Mutating a minibinder against a Eubacteriales aldehyde dehydrogenase

The target is an aldehyde dehydrogenase from Eubacteriales, possibly a single domain of it.

Target sequence: MKKDLEQQIYFEDMEIGDKVVSVGRTITEADIVSFAGLTGDYNTLHTDAEFAKGSIAGQRLAHGMLPLTYSSGLFTRTSYNQAMMAQMAALTEINWKFKKPVLIGDTIHVEQEVIEKADPRPESDMGKVIFLRTIFNQRGEIVQQGEFKQLIRKYPK

Starting binder: GPSVEIVPLRPDKVKLIFRDMTAEQAELFSVAYASGFTDFGNATLTLRFKTEDGKPVVYVKARKDPN

Predicted starting complex, target first:
């Protein structure tokens, strides 16, 4: 192979503007049923098809947290995460905005970009990275977006 | 055994303290806990993940965005 597909990257290797695009995932009725069971959130907007007919969406919609939760799985499967995941020390903060609903049959994907890199404690074995994570639907619309703030390990001394 | 203590701080903010649970389990529960705040329109959610006294702790703040 011309490239080491198992190459690991450290904090020092990450650059502002680094960007990755995930594969898609179609949201099914089974996903919503499973998420309701996982969370205990059986709000009729997600679980009662007859009730949801009277809503703005005219049908059941995904829980707001479902696409955010699924976005972590989509990011995990990217080459960028595979390269960095051994160095991920902590997730410290998520700031998240919910912009558009996600419906049964929608296909979502993630774009994730390094937007900030800071080393406030140079003697620490970790640096701070802020990722902008954006979830798109199949129409190219942003449905959710926000920041993931993480601590990433530096090269061993 | 596993347990979660819910400490209300403000109408829009709670502290979750996790006993006998991993940080990953705490993240999942925090998602489930926050789910009800995000169902009904534009919302901003902040989750802050900490370790306090050897236990995972998550601060959850959810606010409905202005129209």
């Amino acid at each position: 192979m011309k490239k080491d597909l198992e190459q690991q990257i450290y904090f020092e290797d990450m650059e502002i503007g680094d960007k990755v695009v995930s594969v898609g995932r179609t949201i099914t009725e089974a996903d919503i049923v499973s998420f309701a069971g996982l969370t205990g959130d059986y709000n009729t907007l997600h679980t009662d098809a007859e009730f949801a007919k009277g809503s703005i969406a005219g049908q059941r919609l995904a829980h707001g947290m479902l696409p955010l939760t699924y976005s972590s799985g989509l990011f995990t499967r990217t080459s960028y995460n595979q390269a960095m995941m051994a160095q991920m020390a902590a997730l410290t903060e998520i700031n998240w905005k919910f912009k558009k609903p996600v419906l049964i049959g929608d296909t979502i994907h993630v774009e994730q970009e390094v937007i900030e890199k800071a080393d406030p404690r140079p003697e620490s074995d970790m640096g701070k990275v802020i990722f902008l994570r954006t979830i798109f639907n199949q129409r190219g619309e942003i449905v959710q977006q926000g920041e993931f703030k993480q601590l990433i390990r530096k090269y061993p001394k | 055994g596993p347990s979660v203590e819910i400490v209300p701080l403000r109408p829009d903010k709670v502290k979750l303290i996790f006993r006998d649970m991993t940080a990953e389990q705490a993240e999942l529960f925090s998602v489930a806990y926050a789910s009800g705040f995000t169902d009904f329109g534009n919302a901003t959610l902040t989750l802050r993940f900490k370790t306090e006294d050897g236990k995972p702790v998550v601060y959850v703040k959810a606010r409905k965005d202005p129209n």

Every structure and binding outcome here comes from computation, not experiment.

Trial 1 applies T46H+L47S+R48E to the parent, the best design so far, which is initially the starting binder. These strand residues lie along the target: T46 hydrogen-bonds to its N95, L47 pairs backbones with and packs against its I94, and R48 forms a salt bridge with its E93. The variant ranks worse. No reliable pose emerges. Losing a hydrophobic contact and placing an acid opposite E93 could both hurt, but their effects cannot be separated.

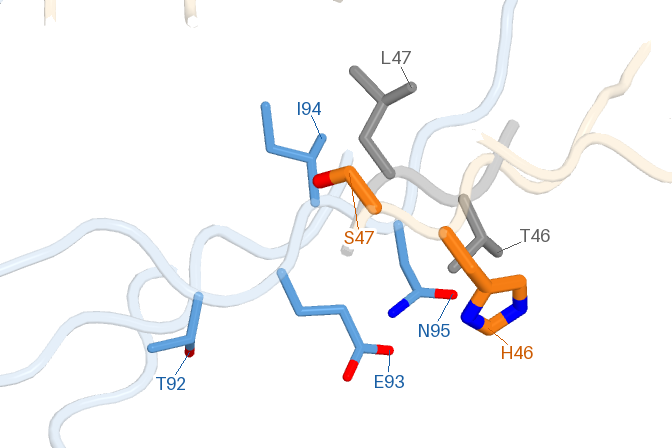
T46H and L47S near target T92, E93, I94 and N95, with old side chains gray, new ones orange and target residues blue. Only one of the repeated predictions is pictured each time, with dashes for its possible hydrogen bonds; only those that persist from model to model count as bonds in the text.

Trial 2 is A43K+L45M. On the same strand, A43 pairs with target F98, while L45 pairs with target W96 and packs against M65 and F98. Predicted binding is unchanged. Lysine only grazes the target, but methionine keeps leucine's contacts, suggesting that another flexible hydrophobic side chain can serve at 45.

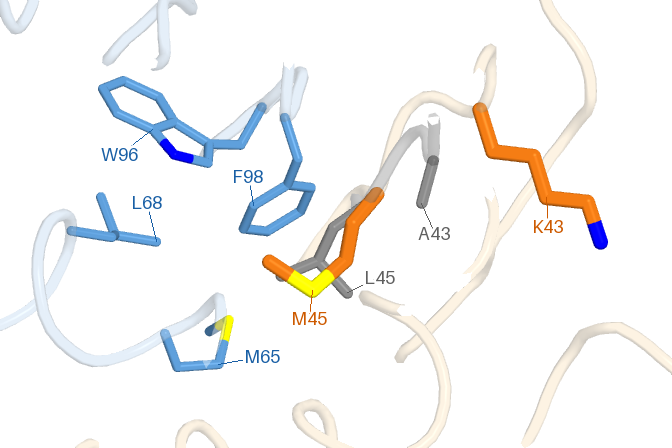
L45M and A43K with target M65, L68, W96 and F98.

Trial 3, S35D+D39S, alters the binder's helix. S35 hydrogen-bonds to target D41, and D39 hydrogen-bonds to target H46 while sitting near D41's like charge. The result ranks level with the parent. Both new residues bond to the target's H46 and G64 backbone, but D35 now lies near D41, so the repulsion may simply have moved.

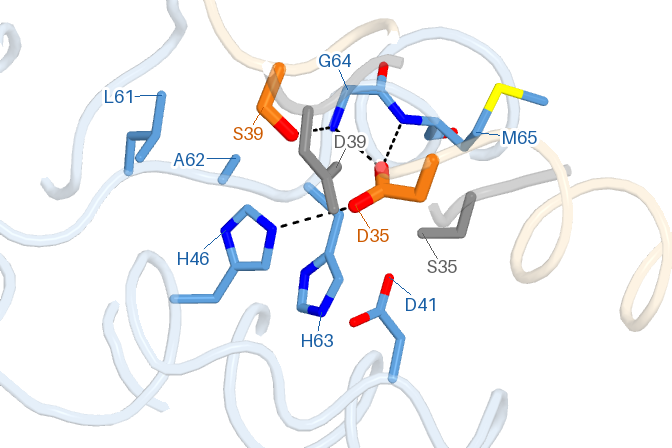
D39S and S35D with target D41, H46 and L61 through M65.

Trial 4 combines L47N+R48S, replacing the residues that contact target I94 and E93. Predicted binding is reduced, and the binder cannot be placed reliably. Small polar side chains probably substitute poorly for the leucine packing, the salt bridge or both.

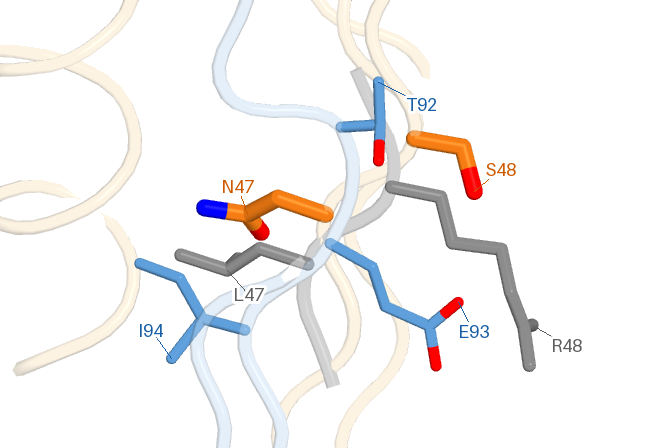
L47N and R48S beside target T92, E93 and I94.

Trial 5 makes A34F+A43F+L47T. In the parent, these positions rest against target M65, F98 and I94, respectively. This design ranks worse, with no dependable pose. The new rings may crowd spaces that fit alanine, or threonine may cover I94 poorly.

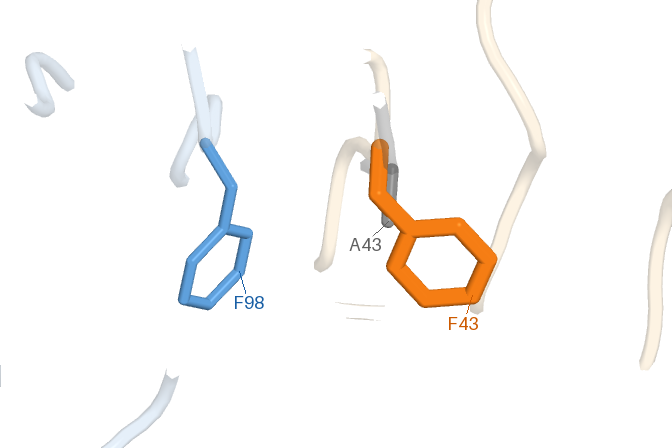
A43F beside target F98.

Trial 6 is A32I+D39A+R48Q, at positions touching target T39, H46 and E93, respectively. The ranking holds steady. I32 reaches target L38 as well as T39, A39 makes no lasting contact, and Q48 hydrogen-bonds to E93. The salt bridge therefore seems dispensable, at least in this combination.

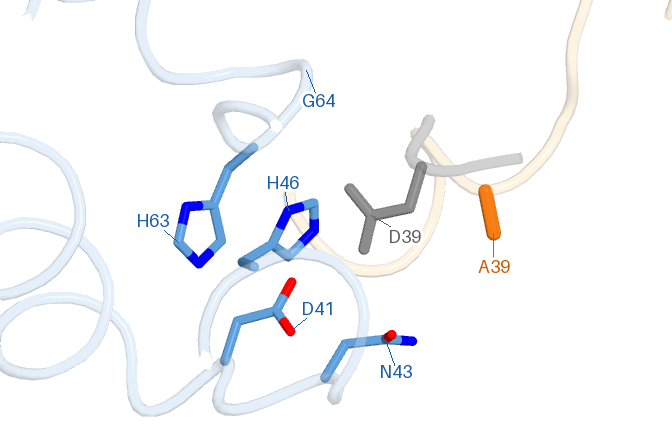
D39A with target D41, N43, H46, H63 and G64.

Trial 7 introduces L28I+A43S, where helix residue L28 packs against target L38 and A43 against target F98. Predicted binding stays about the same. I28 loses steady contact and S43 only brushes the target. New contacts elsewhere, including a salt bridge from binder D65 to target K97, may compensate.

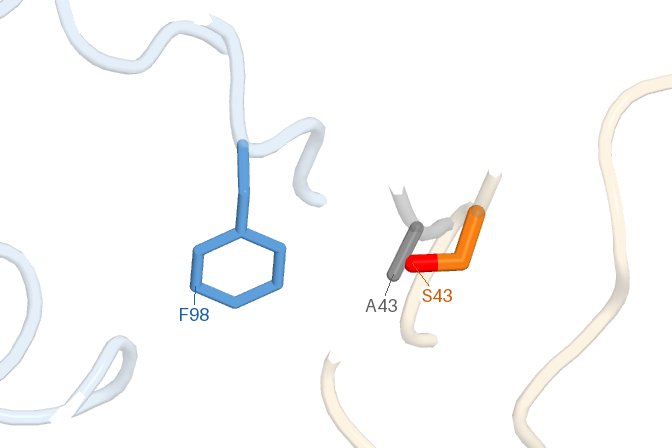
A43S next to target F98.

In trial 8, A32M+D39G replaces the alanine against target T39 and the aspartate bonded to target H46. The variant ranks alongside the parent. M32 touches target L38 and T39, while G39 gives up the H46 bond. As in trial 6, that bond appears expendable, perhaps because removing aspartate also relieves repulsion from target D41.

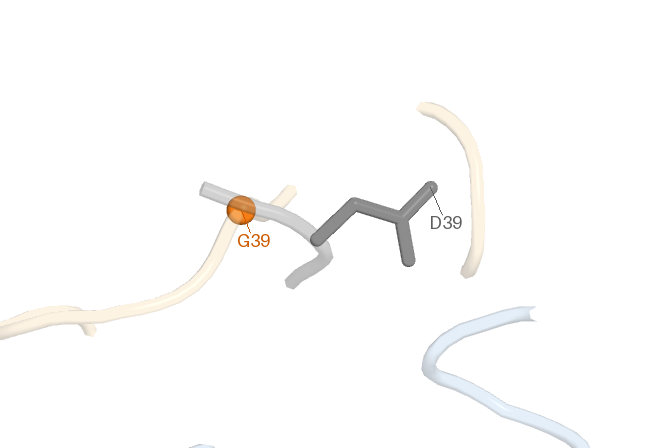
D39G, with the old binder laid onto the new pose and no target residue near enough to draw.

Trial 9 tests A43S alone, at the alanine that pairs with and packs against target F98. Again predicted binding is unchanged. Serine makes only glancing contact, but binder G41 picks up a backbone hydrogen bond to F98, which may make up the difference.

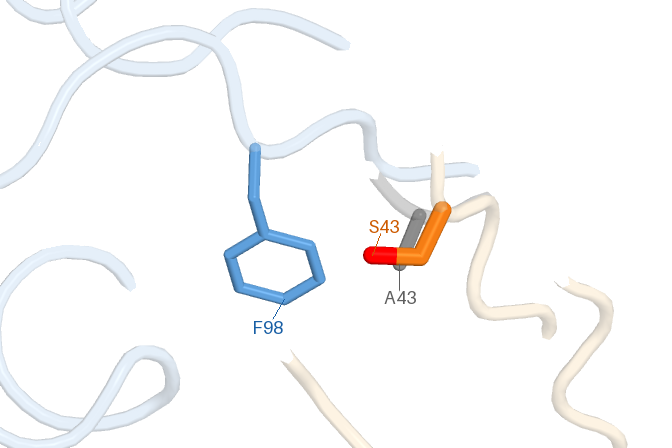
A43S and target F98.

Trial 10 is F49E. This strand phenylalanine packs against target L91 and I94 and pairs backbones with T92. The mutation ranks worse and leaves the pose uncertain. A likely reason is that glutamate brings charge to a hydrophobic patch, close to the target's acidic E93.

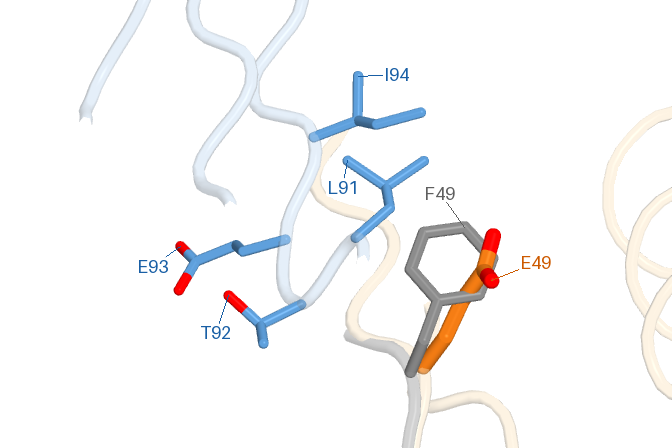
F49E with target L91, T92, E93 and I94.

Trial 11 takes L47N by itself, changing the leucine against target I94. Predicted binding is reduced, with no trustworthy pose. Asparagine could in principle make the same backbone bonds, so the loss points to leucine's hydrophobic side chain. That fits the serine and threonine variants too, and could suffice to explain trial 4.

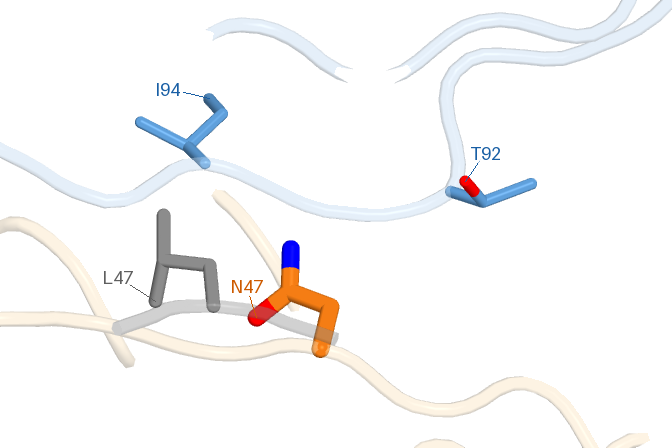
L47N near target T92 and I94.

Trial 12 pairs T38L+F49Y. Helix residue T38 touches target M65 and F98, and F49 covers target L91 and I94. The pair ranks worse, and its placement is unresolved. Leucine may be too large, or tyrosine's hydroxyl may suit the hydrophobic patch poorly.

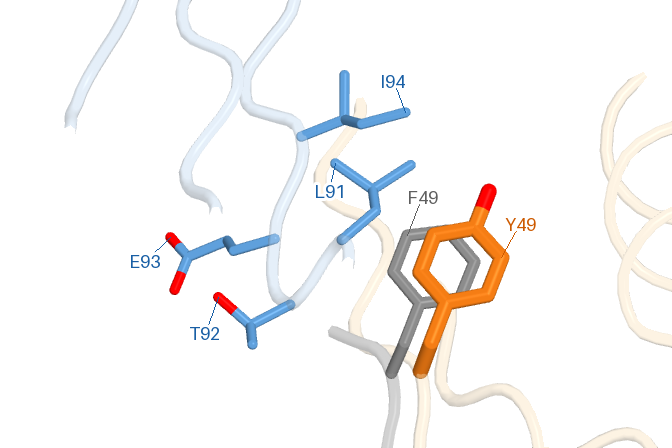
F49Y against target L91, T92, E93 and I94.

Trial 13, T38S, removes a methyl group from the threonine against target M65 and F98. The ranking does not appreciably move. Serine still touches both, suggesting that a small side chain is enough here.

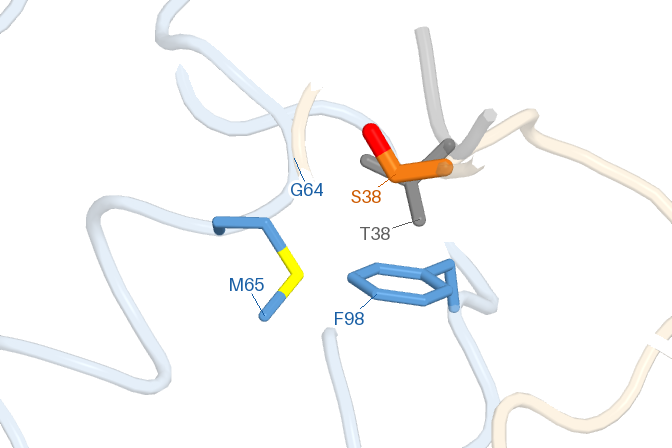
T38S with target G64, M65 and F98.

Trial 14 is F40E, in the binder loop between helix and strand, where phenylalanine packs against target L45. Predicted binding is improved, and this variant becomes the parent. E40 has no steady target contact, so the contacts do not explain the gain. A polar residue may simply suit this loop better.

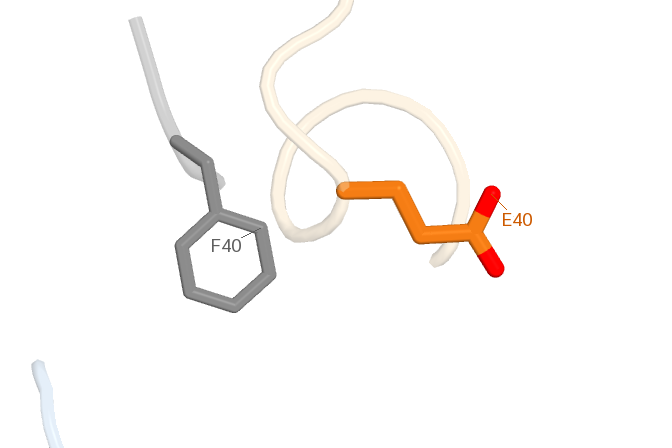
F40E, with the old binder superposed on the new pose and no target residue close enough to show.

Trial 15 adds E27F+A32P in the helix. E27 has no steady target contact, and A32 packs against target T39. The design ranks better, so both mutations are carried forward. F27 packs against target M65 and T69, while P32 only skims T39. Binder V31 now meets T39, and E40 reaches target L45. The added aromatic packing is a plausible cause, although proline may contribute by repositioning the helix.

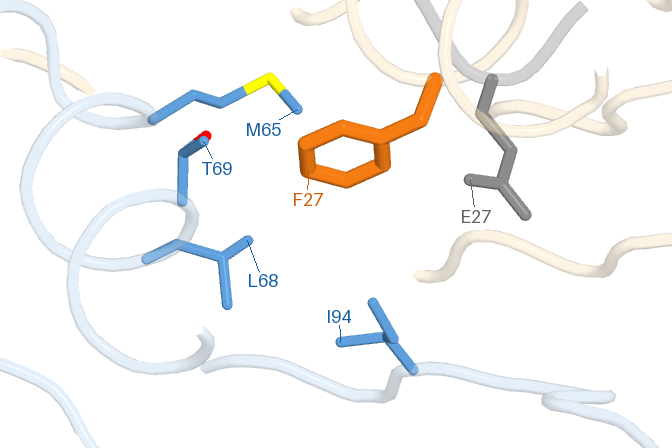
E27F with target M65, L68, T69 and I94.

Trial 16 makes A43Y+L45I+F49Y along the strand. A43 contacts target F98, L45 contacts target M65, W96 and F98, and F49 lies across target L91 through I94. It ranks far worse, and no credible pose is found. An aromatic at 43 and tyrosine at 49 each appeared in earlier losing combinations, but neither is isolated, and isoleucine's different branching could also disturb the fit.

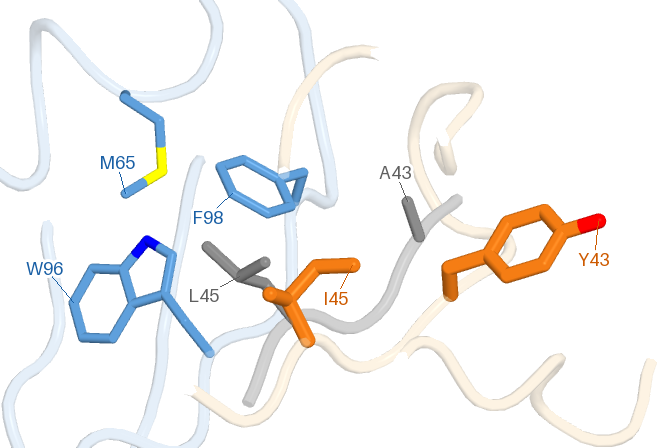
L45I and A43Y with target M65, W96 and F98.

Trial 17 is K15E+A23L+T38V. Neither K15, on another binder strand, nor A23, in the helix, steadily touches the target, while T38 packs against target F98. Predicted binding is improved, and all these mutations are kept. E15 makes no steady contact, L23 grazes target L91, and V38 retains the F98 contact. Valine offers threonine's shape without the hydroxyl, which may suit the ring, but no single mutation can be credited.

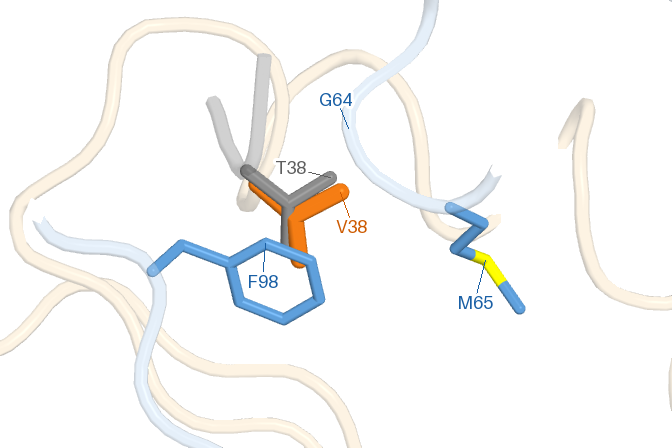
T38V near target G64, M65 and F98.

The best design carries K15E+A23L+E27F+A32P+T38V+F40E. It ranks far better than the start, and its modelled interface is confident.

Final binder: GPSVEIVPLRPDKVELIFRDMTLEQAFLFSVPYASGFVDEGNATLTLRFKTEDGKPVVYVKARKDPN

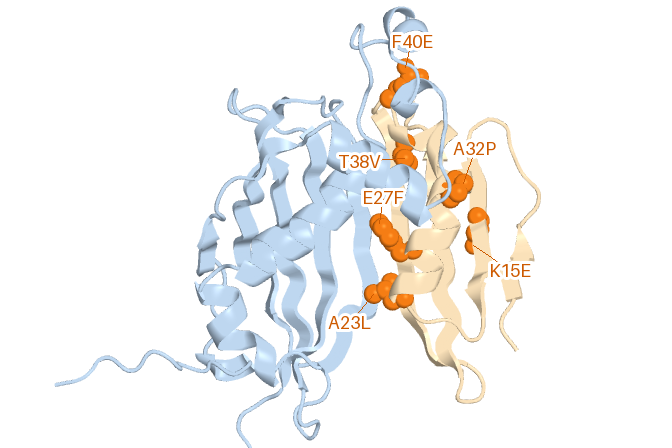
The final complex, with the target pale blue, the binder pale orange and side chains that differ from the start as orange spheres.

The predictions favor a binder strand, residues 42 to 49, that pairs with the target's strand from T92 to F98. The clearest preferences are for hydrophobic L47 against target I94 and F49 against target L91 and I94. Leucine or methionine fits at 45, against target M65 and F98. Threonines 44 and 46 hydrogen-bond to target K97 and N95, and arginine or a hydrogen-bonding glutamine at 48 can meet target E93.

On the helix, the favored design places F27 against target M65 and L68, L28 against L38, V31 against F35, T39 and M65, and a compact valine at 38 against F98. Polar S35 and D39 meet target D41 and H46, though position 39 appears tolerant. In the loop, glutamate at 40 is preferred to phenylalanine.

The predictions argue against polar replacements at 47 and an acid at 49. Aromatics at 34 or 43, leucine at 38, isoleucine at 45, histidine at 46, glutamate or serine at 48 and tyrosine at 49 also warrant caution, although each ranks worse only in combination with other mutations.